Client: My target is a bacterial protein containing a mannose-6-phosphate isomerase type II C-terminal domain, and my binder is a nanobody.

Target sequence: MEKEMEKDVRPWGNFVVLGSFISSDGTQVVIKKITVNPGARLSLQSHQKRAENWVRVAGRGLAEVDGREVILKEGQSVFVPVGIKHRLTNTSSKEELVIIEVATGDFDESDIERFADDYGRLD

Starting nanobody: QVQLVESGGGLVQAGGSLRLSCAASGSTSSIFLMGWYRQAPGKQRDFLAVITSRGVTDYADSVKGRFTISRDNAKNTAYLQMNSLKVEDTAVYYCAAFDELRNRLGYWGQGTQVTVSS

Co-folded model of the target and the binder:
């Protein structure tokens, strides 16, 4: 049975997996649309088995990658290497931040380590 | 546990300048990001500028080149230098802060009125 793309709701917003494929070198590629609520941010996190590229398609925000702050600019991508701490912040008080993420590697949603979290998910 | 107090608002003629200050007090060691926002009558609060603790800045297109955000980390104070002011800049100006550990919307000041007359 073919499954519709489903929205994964999180305290900061949501994401939708738009698709996936295997590249010519055998690497899995997963494409997500990430939507961040006004004034919200994701957990500070890392992944052990995948890298990510981010492109802002709407709104305004800031990325933290390896302790460096990067303003999200239209037409530019932000690369997150495997194992590197990262976080997205929506700096708008009224508009959603929308990011397209291209993940490459061994994709698993449980492959996440959180270092700071506004929503109590660190225990 | 962070309090933000804006100052420096007032009445100014078009073409003039004002400098706003936002002093943070309380548990300020965790403040990552400080920013300025404004709200004109009947409008939602709009983004103007942000600055990180390391000095990285971003500006709304409407104020880029006219407004400059800066920050004195030792005083936990952010500043907004507003030049070439227009009547359209009339609004209540708010300071906001995000801390590194825990806050979904950040902390907000009470606002300071800026009125630009023609």
């Amino acid at each position: 049975m073919e499954k519709e793309m489903e929205k994964d709701v999180r305290p900061w917003g949501n994401f939708v997996v738009l698709g996936s494929f295997i590249s010519s070198d055998g690497t899995q590629v997963v494409i997500k649309k990430i939507t961040v609520n006004p004034g919200a941010r994701l957990s500070l996190q890392s992944h052990q088995k995948r890298a990510e590229n981010w492109v802002r398609v709407a709104g305004r925000g800031l990325a933290e990658v390896d302790g460096r702050e990067v303003i999200l600019k239209e037409g530019q991508s932000v690369f997150v290497p495997v194992g590197i701490k990262h976080r997205l912040t929506n700096t708008s008080s009224k508009e959603e931040l929308v990011i397209i993420e291209v993940a490459t590697g061994d994709f698993d949603e449980s492959d996440i380590e959180r270092f700071a979290d506004d929503y109590g998910r660190l225990d | 546990q962070v309090q933000l107090v804006e100052s420096g608002g007032g009445l100014v003629q078009a073409g003039g300048s004002l400098r706003l200050s936002c002093a943070a007090s309380g548990s300020t060691s965790s403040i990552f990001l400080m920013g300025w926002y404004r709200q004109a009558p009947g409008k939602q609060r709009d983004f103007l500028a942000v600055i990180t603790s390391r000095g990285v800045t971003d500006y709304a297109d409407s104020v880029k080149g006219r407004f400059t955000i800066s920050r004195d980390n030792a005083k936990n104070t952010a500043y907004l230098q507003m030049n070439s002011l227009k009547v359209e800049d009339t609004a209540v100006y708010y300071c906001a802060a995000f801390d590194e550990l825990r806050n979904r919307l950040g902390y907000w000041g009470q606002g300071t009125q800026v009125t630009v007359s023609s």

Where do they meet?

Consultant: On target strands bearing Leu62, Glu69, Ile71 and Thr89, and on neighbouring loops bearing Arg41, Arg60, Lys94 and Asp118. The nanobody uses all three CDRs and part of its framework. Numbering is sequential along each chain, with no antibody scheme. All structures and binding outcomes here are computer predictions, not measurements.

Client: In CDR3, Glu100 only grazes target Arg41, Arg87 and Ala116. Does E100D favour or disfavour complex formation?

Consultant: Neither; predicted binding is about the same, so the parent stays. The shorter Asp100 forms a salt bridge with target Arg87, and binder Thr52 gains a hydrogen bond to target Glu69, but neither brings a clear benefit.

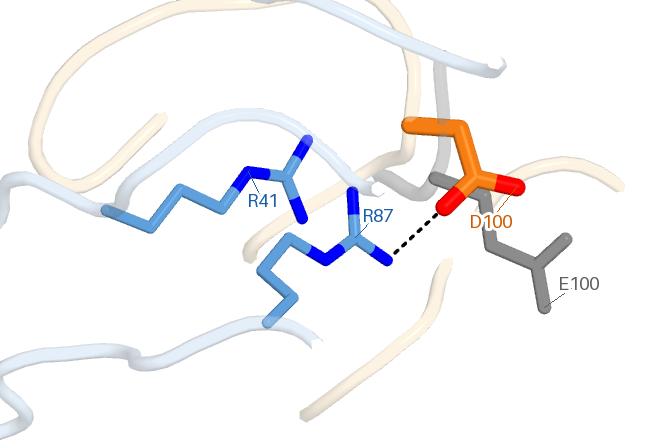
E100D beside target Arg41 and Arg87, with the old side chain gray, the new one orange and target residues blue. Only one of the repeated predictions is pictured each time, with dashes for its possible hydrogen bonds; the discussion ignores those that don't recur across predictions.

Client: Phe32 in CDR1 rests against target Leu62 and Glu64, and Phe98 in CDR3 against target Thr89. Is F32D+F98L an improvement or a regression?

Consultant: A large predicted regression, so it is dropped. No reliable pose emerges. Losing two aromatic rings may remove too much packing, but this variant cannot separate the mutations.

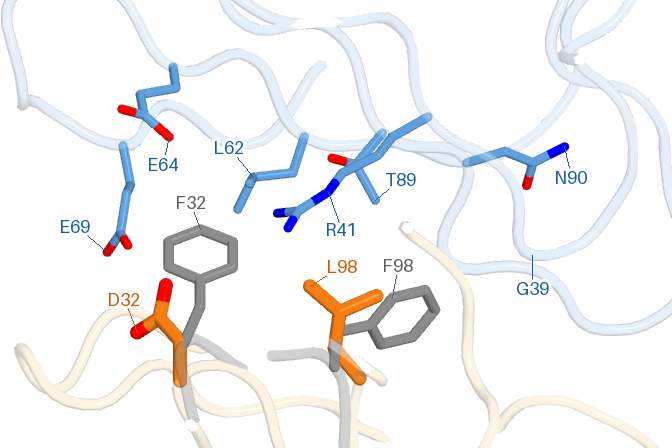
F32D+F98L near target Arg41, Leu62, Glu64 and Thr89.

Client: The backbone of Tyr59 in CDR2 hydrogen-bonds to target Arg60. How does binding shift, if at all, with Y59E?

Consultant: It hardly shifts in the prediction, and the parent stays. Glu59 only brushes Arg60, forming no salt bridge, and the bond from binder Thr52 to target Glu69 appears again. The tyrosine ring seems dispensable.

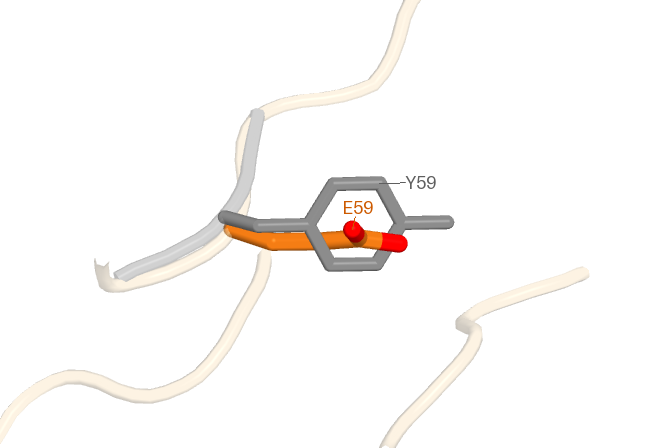
Y59E, with no target residue close enough to draw.

Client: Ser53 in CDR2 has no consistent contact with the target. After S53R, does binding go down?

Consultant: No, predicted binding goes up, and this becomes the parent. Arg53 has no consistent contact either. Binder Asn103 loses its bond to target Asp118, and binder Leu105 eases off target Gly39. The Thr52 bond appears, but it also did in neutral variants, so the contacts leave the gain unexplained.

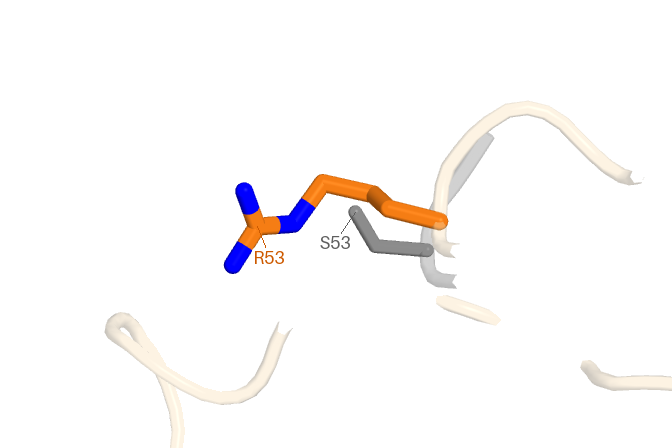
S53R, with no target residue within drawing range.

Client: Binder Phe98 lies against target Thr89. Is complex formation favoured or disfavoured by F98T?

Consultant: Strongly disfavoured in the prediction, with no dependable pose, so Phe98 stays. Small, polar threonine probably cannot fill the space the ring occupies. That makes the Phe98 mutation a suspect in F32D+F98L too.

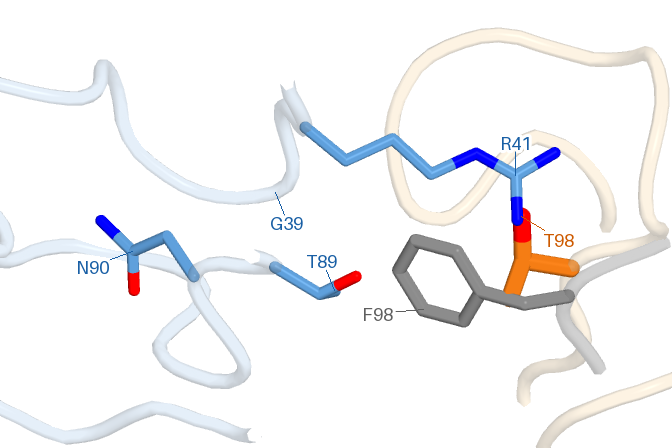
F98T among target Gly39, Arg41, Thr89 and Asn90.

Client: Arg104 in CDR3 leans on target Asp118 and Tyr119. Does R104Y improve on the parent or regress?

Consultant: It is predicted to regress and is set aside. Tyr104 keeps the Tyr119 contact but loses Asp118, and binder Thr52 loses its hydrogen bond. A long, positive side chain plausibly suits this acidic loop better than a neutral ring.

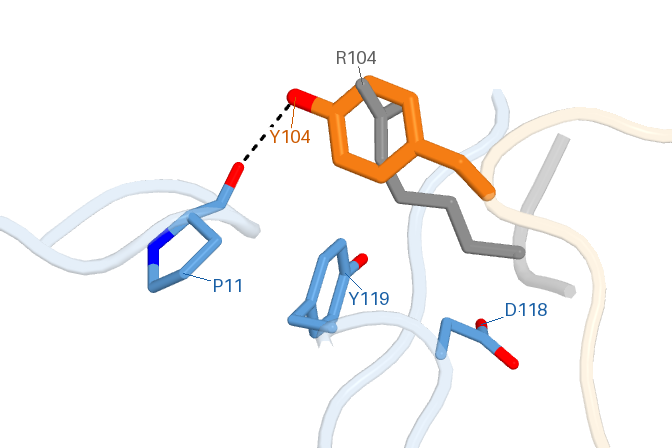
R104Y near target Pro11, Asp118 and Tyr119.

Client: Thr57 in CDR2 skims target Ile71, and in this parent the backbone of binder Glu100 bonds to target Arg87. Which way does T57I+E100D move binding?

Consultant: Upward, by prediction, and both mutations enter the parent. Ile57 still only skims Ile71, and Asp100 grazes target Arg41, Arg87 and Ala116. The Thr52 bond goes, and binder Arg54 sits near the like-charged target Arg68. None of this explains the gain. E100D was neutral on the earlier parent, but T57I has no separate test, so the credit belongs to the pair.

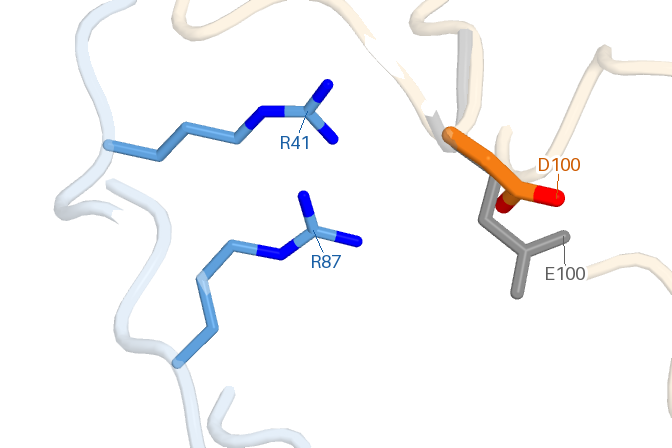
The E100D part of the variant, beside target Arg41 and Arg87.

Client: So Arg54 in CDR2 is close to target Arg68, and binder Asp100 has only glancing contacts. Does binding fall after R54Q+D100Q?

Consultant: Yes, predicted binding falls sharply, and the parent stays. Yet Gln54 bonds to the backbone of target Gly67 and packs against Glu69, the Gln100 backbone bonds to target Arg87, and the Thr52 bond returns. Those added contacts don't account for a loss, and either mutation could be responsible.

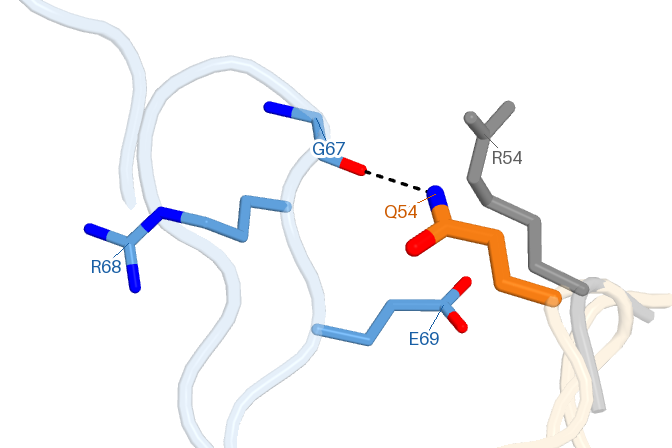
The R54Q part of the variant, with target Gly67, Arg68 and Glu69.

Client: In CDR3, Arg102 lightly touches target Arg41 and Asp118, and Leu105 brushes target Gly39. Does R102L+L105Y favour or disfavour the complex?

Consultant: The prediction disfavours it, so neither mutation is kept. Tyr105 settles against Gly39, while Leu102 only grazes Arg41, Asp117 and Asp118. Removing a positive charge near two target aspartates may cost more than the ring adds, though the effects aren't separated.

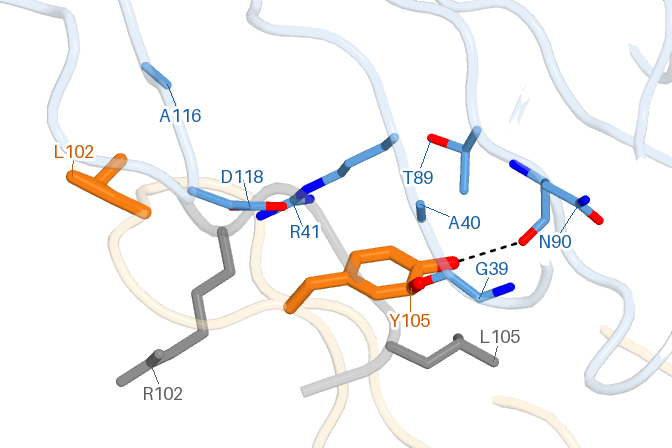
R102L+L105Y near target Gly39, Arg41 and Asp118, with the old binder laid onto the new pose.

Client: From those same light contacts at Arg102 and Leu105, is R102S+L105R an improvement or a regression?

Consultant: A large predicted regression, also dropped. The pose moves, both new residues make only glancing contact, and binder Phe98 loses its packing against target Thr89. Both variants at these positions remove Arg102 and Leu105, so either or both may help seat CDR3.

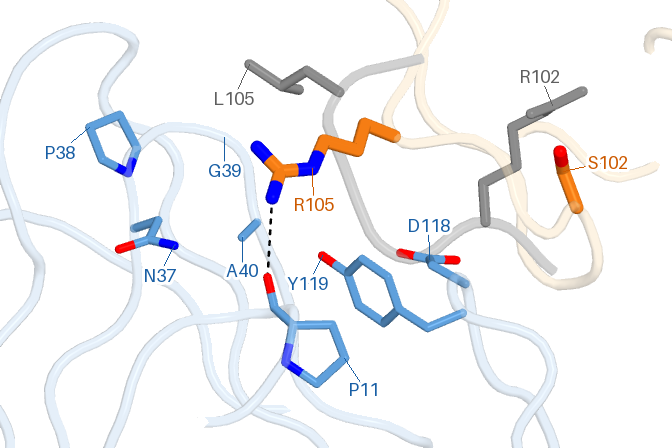
R102S+L105R near target Pro11, Gly39, Asp118 and Tyr119.

Client: Binder Phe32 still rests against target Leu62 and Glu64. How does binding shift with F32D alone?

Consultant: It shifts upward in the prediction, giving a new parent. Asp32 forms salt bridges with target Arg41 and Arg87, while binder Leu33 takes up packing against Leu62. Pairing with two arginines probably outweighs repulsion from the nearby target Glu64. This points further to F98L as the problem in F32D+F98L, although the parent differed then.

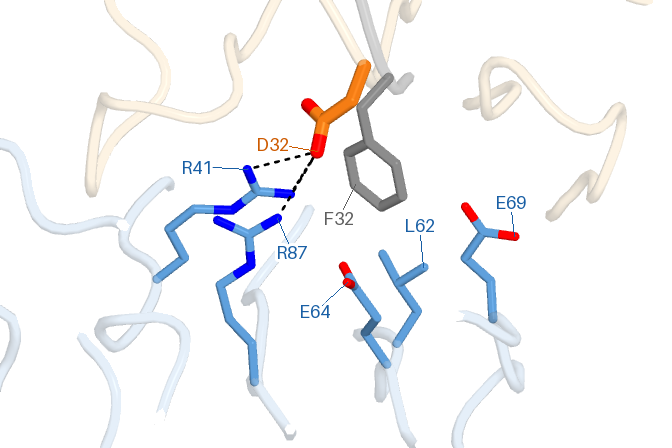
F32D among target Arg41, Leu62, Glu64 and Arg87.

Client: Binder Arg54 now just grazes target Gly67 and Glu69. Does R54L bring binding down?

Consultant: Yes, predicted binding drops steeply, so Arg54 stays. Leu54 grazes the same residues, but in CDR3, Asp100 loses its backbone bond to target Arg87 and Arg102 comes off target Asp118. Both variants lacking Arg54 fare badly, so its positive charge near Glu69 may matter more than its sparse contacts suggest.

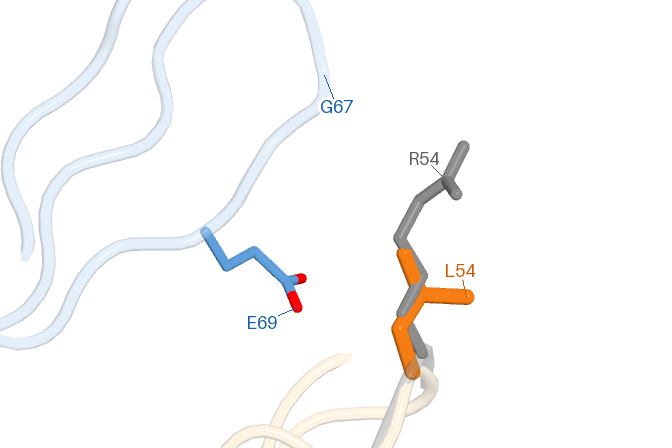
R54L beside target Gly67 and Glu69.

Client: In this parent, the backbone of binder Asp100 hydrogen-bonds to target Arg87. Is complex formation favoured or disfavoured by D100Y?

Consultant: Neither; the prediction is about level, and Asp100 stays. Tyr100 keeps the same bond. A contact through the backbone probably leaves the side chain fairly free to vary, which casts more suspicion on R54Q in R54Q+D100Q.

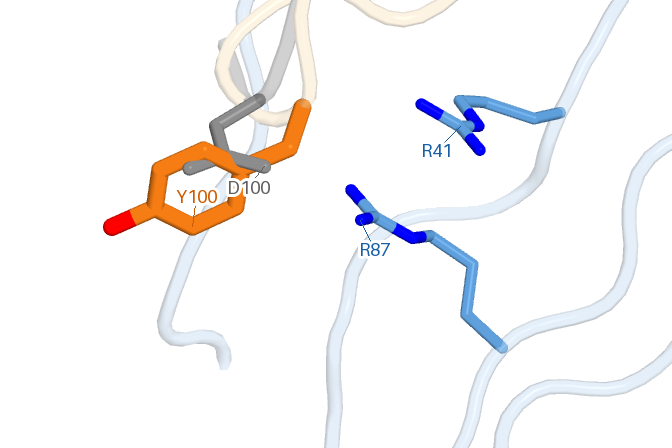
D100Y beside target Arg41 and Arg87.

Client: Thr52 in CDR2 sits against target Glu69. Is T52I a step forward or back?

Consultant: A large step back in predicted binding, with no trustworthy pose, so it is discarded. Isoleucine is bulkier and has no hydroxyl, so it may crowd the carboxylate while offering it no polar partner.

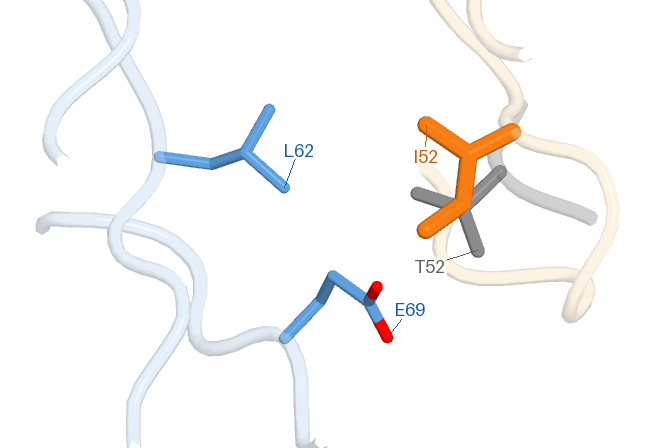
T52I near target Leu62 and Glu69.

Client: Val56 in CDR2 packs against target Glu69 and Ile71. Where does V56H take binding?

Consultant: Far downward in the prediction, again without a reliable pose, and the parent stays. Compact, nonpolar valine suits Ile71, whereas a larger, polar imidazole probably fits poorly.

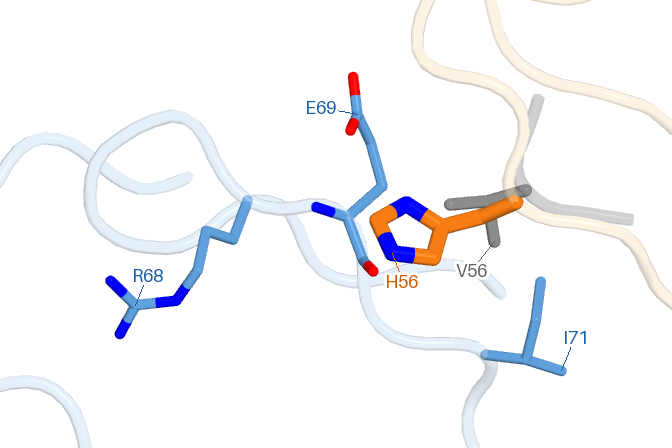
V56H near target Arg68, Glu69 and Ile71.

Client: Which design comes out best overall?

Consultant: The one carrying F32D+S53R+T57I+E100D. It is predicted to bind far better than the start, with moderate confidence in the modelled interface.

Its sequence: QVQLVESGGGLVQAGGSLRLSCAASGSTSSIDLMGWYRQAPGKQRDFLAVITRRGVIDYADSVKGRFTISRDNAKNTAYLQMNSLKVEDTAVYYCAAFDDLRNRLGYWGQGTQVTVSS

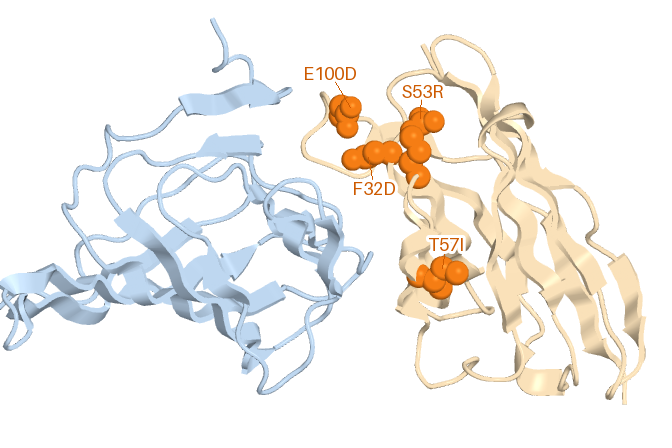
The final complex, with the target pale blue, the binder pale orange and side chains that differ from the start as orange spheres.

Client: What does this target want from a binder?

Consultant: The predictions favour an acidic residue at binder position 32, pairing with target Arg41 and Arg87, and an aromatic ring at 98, against target Gly39, Arg41 and Thr89. Facing target Glu69 and Ile71, they favour small, polar Thr52 and compact, nonpolar Val56, with Arg54 nearby. By the target's Asp118 loop they favour keeping Arg104 and, less certainly, Arg102, which forms a salt bridge with Asp118 in the final model, along with Leu105 on target Gly39. Arg53 and the combination of Ile57 and Asp100 are favoured for reasons the contacts don't reveal, while positions 59 and 100 tolerate some change.

Other modelled contacts go untested: binder Asp46 and Asp58 pair with target Lys94 and Arg60, binder Tyr37, Phe47 and Val50 meet target Thr91, and binder Asn103 bonds to target Arg41, Asp118 and Tyr119.

The predictions argue against shrinking Phe98, adding bulk at 52 or 56, or removing the arginines that face the target's acidic patches, even where their contacts look slight.